Side-chain edits in a minibinder against TsaE

The starting design is a 67-residue minibinder that lays two helices against the tRNA threonylcarbamoyladenosine biosynthesis protein TsaE from Candidatus Azambacteria.

Target sequence: MNIIVTKSAEETKIVAKLFAEMLAQEMTAQGAVVVALDGALGAGKTTFAQGFAEGLGVKEKVKSPTFVLMHKHVLKGTSKKSQVKKYKYFYHADCYRLESEKDVSAIGLDEVMQDPENIVLVEWARRIKKAMPKDTIRVKFSYINGQTRKINFN

Starting design: DELDELAEAMRAIAEDFFDEYAEEIRRNSGDGEDAEDELREIREMLEEAFEVWLERQERLLERRRRQ

The two are predicted to dock like this:
Amino acid sequence: MNIIVTKSAEETKIVAKLFAEMLAQEMTAQGAVVVALDGALGAGKTTFAQGFAEGLGVKEKVKSPTFVLMHKHVLKGTSKKSQVKKYKYFYHADCYRLESEKDVSAIGLDEVMQDPENIVLVEWARRIKKAMPKDTIRVKFSYINGQTRKINFN
Amino acid sequence: DELDELAEAMRAIAEDFFDEYAEEIRRNSGDGEDAEDELREIREMLEEAFEVWLERQERLLERRRRQ
């Protein structure tokens, strides 16, 4: 089991940042890179999302898109030490208010997750379990105490 | 092979990532025992993240071979 215990928001962001940088360089996939964040409020999902976006070079402030359902970010070129980027867009979706696969299609999330030019971060993916790709990276967050969190990469 | 080359390149990227972070920590907190303990913990966390990524690459390669 791949479990990481973080003792602060900063540690959670650092782990997320590296993880995003590595996923941007992964072997060829047939669809988007899809990461599902799962856990209670305050368990570290938004902090992870912020670090993840930083790892992709996203300059904008990242907030959970609960209200607008999905945010799109254009990915810029890679650093001098990296290969030319494979991915053009980062999408951040929050499925808390979605109830079915029809809702997924209505906002275009199903098409987004099938496009190999995309990296997609999905909060509350349990709401649309049947719509999630098979290769989805599942990241479970648990509260331990204080600022200590458990991150389980499944 | 392709996986070995990718893993080697990614390990180099992960080491550079840690080195940059360590420079920042030492600059802000100095290079005393507390800073080095923090860096050791962070290195362990980053090594685990690398292993998660590597296991995923192995699974992706295996899936390609089934097709």

All structures and binding outcomes here are predictions, with no experimental measurements behind them. The binder's first helix follows the target from Met27 in a loop back to Ile14 in a helix. Its second helix runs past the target's Ile4, Val15, Phe19 and Met22 toward the acidic loop residues Glu26 and Asp135. Each design is made from and compared with the baseline, the best design so far, which is initially the starting sequence.

1. With E2A, L60M and R63L, predicted binding drops sharply. In the first helix, Ala2 gives up the contact with target Met27. In the second, Met60 rests against target Asp135, but Leu63 cannot keep arginine's salt bridge to that residue. The lost charge pair may matter, although the edits are not separated, and none is kept.

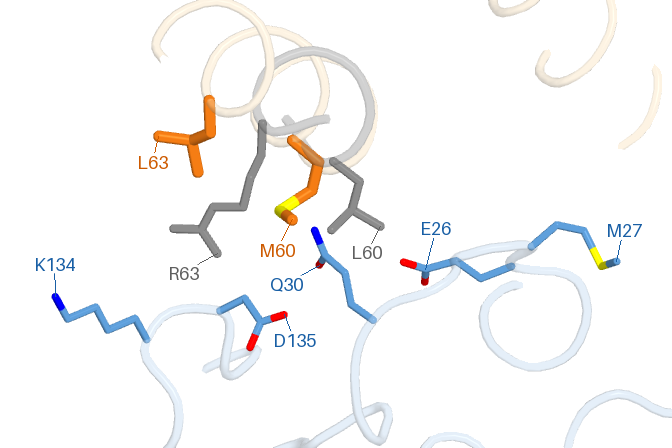
L60M and R63L near target Glu26, Lys134 and Asp135, with old side chains gray, new ones orange and target residues blue. Dashes in these pictures mark polar contacts in a single prediction; the text follows the consensus of the predictions, so the two can differ.

2. Owing to L6K and Y21W, the modelled complex weakens greatly. Lys6 hydrogen-bonds to the backbone of target Gln25 but loses leucine's contact with Glu26, while Trp21 reaches target Glu11 as well as Ile14. Elsewhere, hydrophobic contacts with target Val15, Leu18 and Met22 are lost, which may outweigh the gains. The baseline stands.

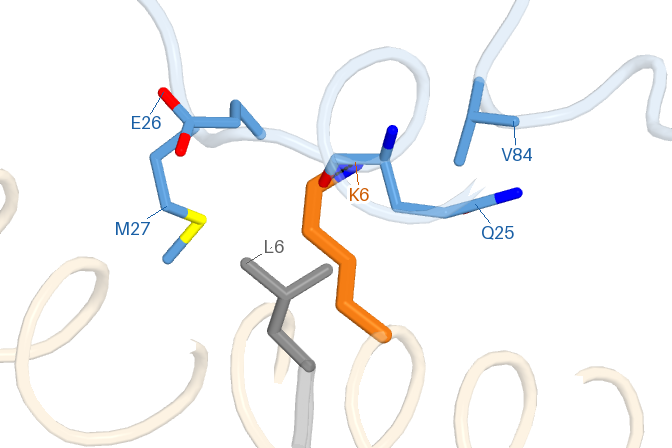
L6K beside target Gln25, Glu26 and Met27.

3. Under M10Q, V52A and W53Y, predicted affinity moves far downward. In the baseline, binder Met10 and Trp53 flank target Met22, and binder Val52 meets target Asn2, Phe19 and Phe153. The variant cannot be placed reliably on the target, so its contacts offer no explanation, and the edits are discarded.

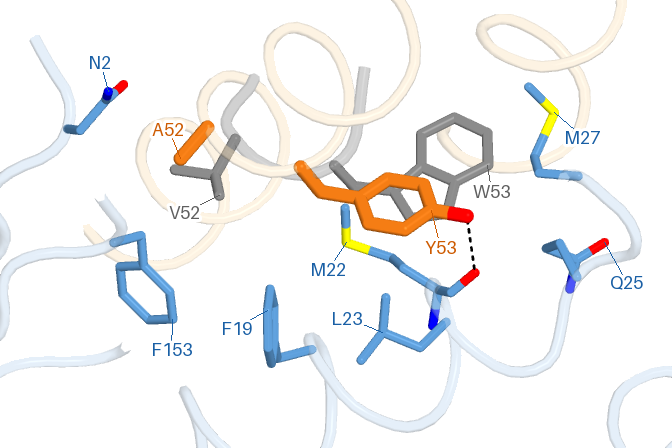
W53Y and V52A with target Asn2, Phe19, Met22 and Phe153.

4. With R56K and R64P, binding drops steeply, per the model. Binder Arg56 originally forms a salt bridge with target Glu26 and a hydrogen bond to the Asp135 backbone, whereas binder Arg64 only grazes the target. Lysine offers fewer hydrogen bonds and proline tends to break helices, but the variant's placement is too uncertain to confirm either cause. Neither edit is kept.

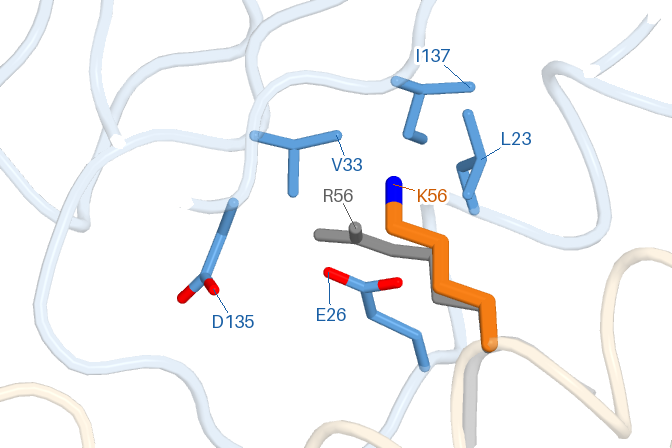
R56K, with the variant laid onto the earlier design's pose, near target Glu26, Asp135 and Ile137.

5. Owing to F17V and R56Y, the computed complex becomes much weaker. Binder Phe17 spans target Ile14, Lys17, Leu18 and Glu21, of which the smaller valine reaches only Leu18. Tyr56 stays against target Ile137 but forfeits the Glu26 salt bridge. Either loss could be responsible, and both edits are dropped.

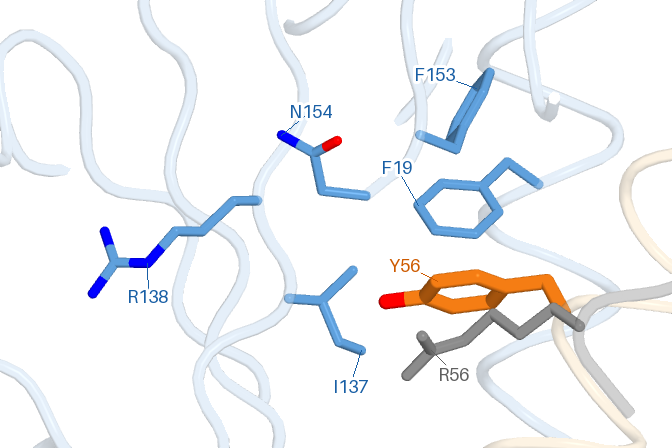
R56Y, with the old binder laid onto the new pose, near target Phe19, Ile137 and Phe153.

6. Under F17R and F50L, expected affinity falls a long way. Arg17 forms a salt bridge with target Glu21 but abandons Ile14, Lys17 and Leu18, and binder Leu50 scarcely reaches target Met22, which phenylalanine covers. A new charge pair seems a poor exchange for this nonpolar contact, and both phenylalanines stay.

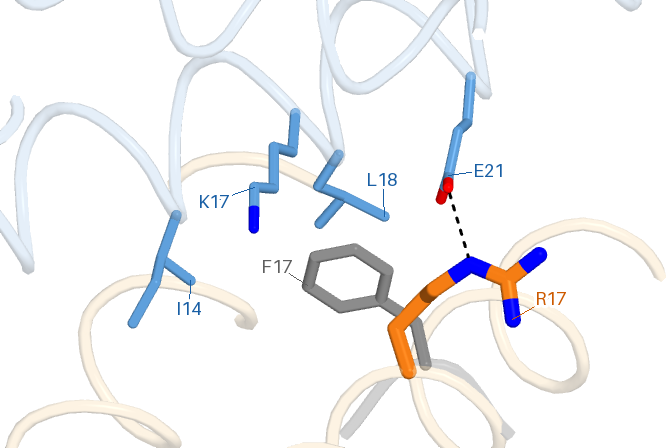
F17R facing target Ile14, Lys17, Leu18 and Glu21.

7. With A49V, binding to the target rises, per the model. Alanine at this second-helix position hardly reaches the target, whereas valine meets its Val15, Leu18 and Phe19. The added methyl groups probably fill a gap over this hydrophobic patch without burying a polar group. This design becomes the baseline.

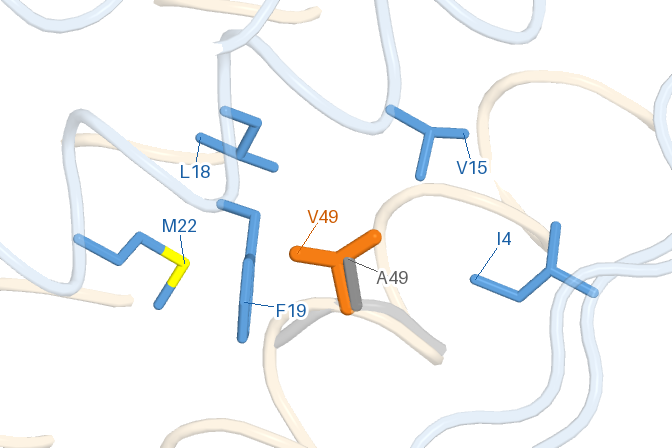
A49V among target Ile4, Val15, Leu18, Phe19 and Met22.

8. After L6H and E20A, the predicted complex stays about as strong as before. His6 retains the contact with target Met27 and adds a hydrogen bond to the Gln25 backbone, while Ala20 loses only a glancing approach to target Lys80. These changes may be minor or may cancel, and neither is carried forward.

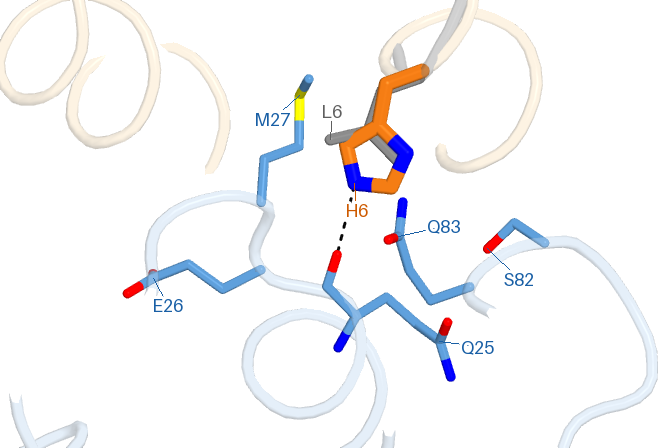
L6H alongside target Gln25, Glu26 and Met27.

9. Under M10Q and M45L, the binder's computed affinity moves upward. Gln10 remains against target Met22 and hydrogen-bonds to its backbone, a bond that binder Trp53 gives up. Leu45 keeps target Glu11 and Val15 but releases Ile4. The amide's polar contact or leucine's more compact shape could account for the gain, and both edits enter the baseline.

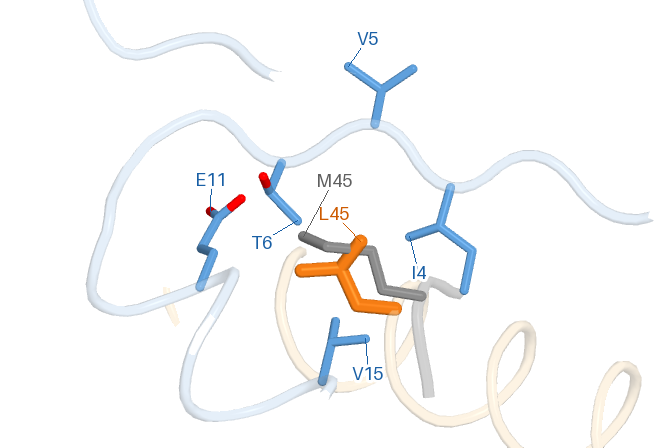
M45L near target Ile4, Glu11 and Val15.

10. With A9V and I13V, modelled binding holds steady. Binder position 9 makes no lasting target contact with either side chain, and shortening Ile13 loosens its contact with target Gln25. That contact appears to contribute little, and the baseline is unchanged.

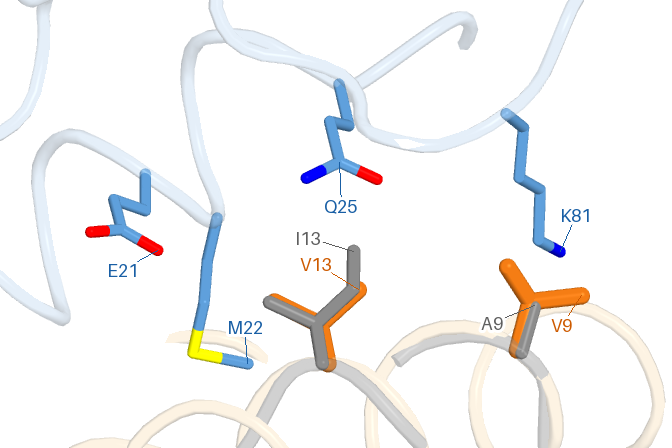
I13V and A9V with target Glu21, Met22 and Gln25.

11. Owing to F17Y and R63H, the predicted complex weakens. Tyr17 hydrogen-bonds to target Ser79 and reaches Lys80 but leaves Ile14, while binder His63 loses the salt bridge to target Asp135. The hydroxyl may draw the ring away from its hydrophobic seat, or the missing charge may be the cost. Both edits are set aside.

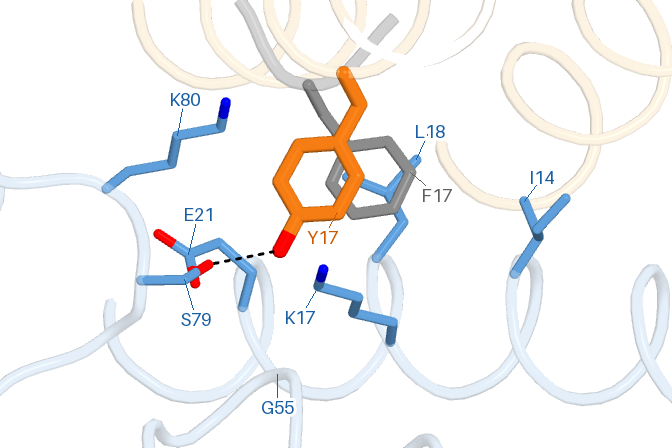
F17Y among target Ile14, Leu18, Ser79 and Lys80.

12. Under W53Y alone, expected affinity moves downward. In the current baseline, Trp53 touches target Met22 and hydrogen-bonds to Glu26. Tyrosine lies against target Phe19, Met22 and Leu23 but lacks that bond, and binder Phe50 and Val52 lose contact with target Met22 and Phe19, respectively. These losses plausibly outweigh the new packing, and the baseline stands.

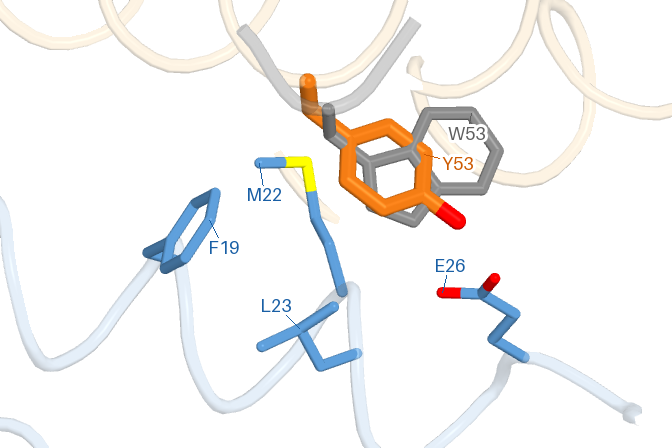
W53Y against target Phe19, Met22, Leu23 and Glu26.

13. With E48Q, binding is about the same, per the model. Both glutamate and glutamine lie against Ile4 in the target's N-terminal strand, suggesting that this contact depends more on side-chain shape than on charge. The edit is not retained.

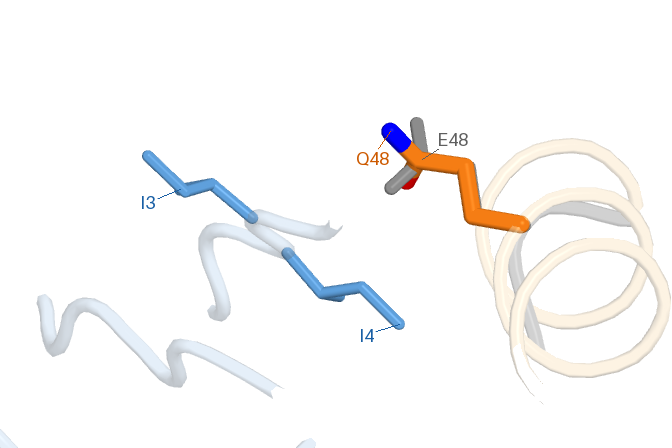
E48Q beside target Ile3 and Ile4.

14. Owing to I42H, V52L and Q57Y, the modelled complex weakens. His42 adds a hydrogen bond to target Glu11, and Leu52 adds contact with target Ile4. However, Tyr57 loses glutamine's hydrogen bonds to target Glu26 and Thr28, and binder Glu41 loses its salt bridge to target Lys7. The polar losses may dominate, though no single edit can be blamed, and none is kept.

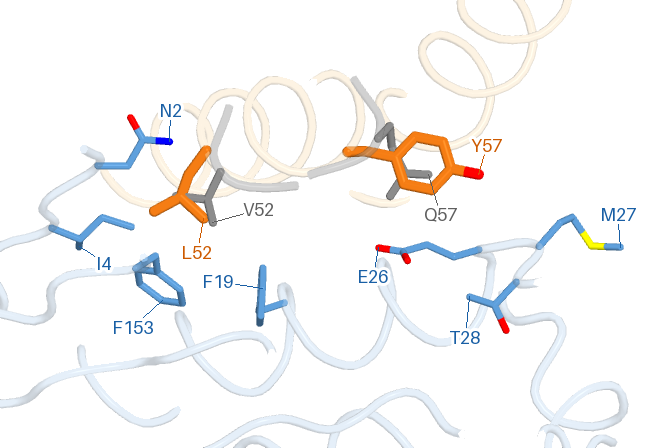
V52L and Q57Y with target Ile4, Phe19, Glu26 and Thr28.

15. Under L6E, W53Y and Q57Y, predicted affinity moves upward. Glu6 trades leucine's contact with target Thr28 for a hydrogen bond to the Met27 backbone, despite lying near the like-charged Glu26. Binder Tyr53 covers target Phe19, Met22 and Leu23 and now also bonds to Glu26, while binder Tyr57 bonds to target Thr28. The tyrosines lack these bonds in designs 12 and 14, so their value seems to depend on their neighbours. All three edits join the baseline.

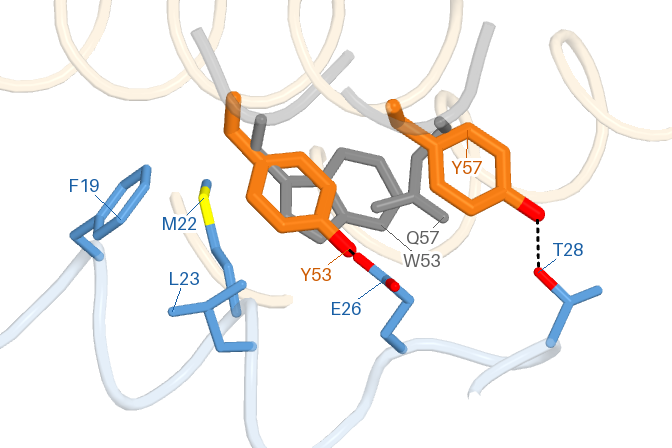
W53Y and Q57Y near target Phe19, Met22, Glu26 and Thr28.

16. With E48Q and R56Q, computed binding drops. Gln48 preserves the contacts with target Met1 and Ile4. Gln56 stays on target Ile137 and bonds to the Phe153 backbone, but the Glu26 salt bridge is gone. Since E48Q alone makes little difference on an earlier baseline, losing the arginine is the likelier cause. Both edits are discarded.

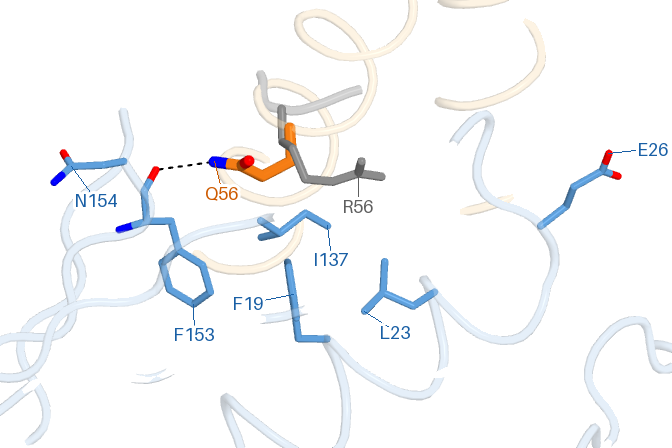
R56Q among target Glu26, Ile137 and Phe153.

17. After L60K, the complex keeps roughly its predicted strength. Binder Leu60 rests on target Asp135, whereas lysine instead forms a salt bridge with target Glu26. That carboxylate already pairs with binder Arg56, which may leave little to gain, and the baseline stays.

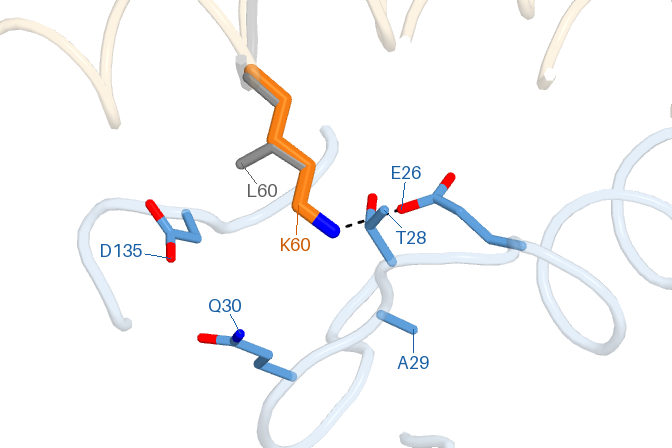
L60K near target Glu26, Thr28 and Asp135.

The best design overall is design 15, which carries L6E, M10Q, M45L, A49V, W53Y and Q57Y and is predicted to bind far better than the start.

Final design: DELDEEAEAQRAIAEDFFDEYAEEIRRNSGDGEDAEDELREIRELLEEVFEVYLERYERLLERRRRQ

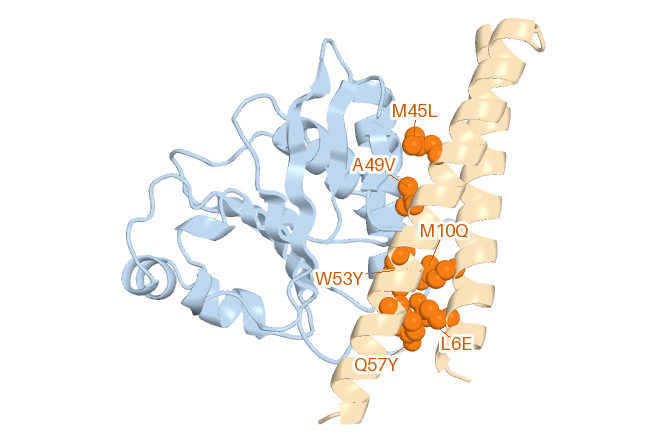
The whole final complex, with the target pale blue, the binder pale orange and side chains that differ from the start as orange spheres.

The predictions favor a binder that covers the target's hydrophobic helix face from Ile14 to Leu23. Valine at binder position 49 is the clearest improvement, filling out the contact with target Val15, Leu18 and Phe19. Around it, binder Leu45, Leu46, Phe50 and Val52 supply nonpolar surface. Phenylalanine appears to suit position 17, where smaller, charged and hydroxylated replacements all fare worse, although each comes with another edit.

Beside this core, the predictions favor polar partners for the target's loops: arginine at binder position 56 for target Glu26, and probably at 63 for target Asp135. Binder Glu6, Tyr53 and Tyr57 are favored as a set that hydrogen-bonds along the target's Glu26 to Thr28 segment, and binder Gln10, which bonds to the target backbone, is favored together with Leu45. Binder positions 9, 13, 20, 48 and 60 accept some substitutions with little predicted effect. The changes to avoid are removing the salt-bridging arginines, trading broad nonpolar contact for an isolated polar bond, introducing Tyr53 on its own and, on general chemical grounds, placing proline in a helix.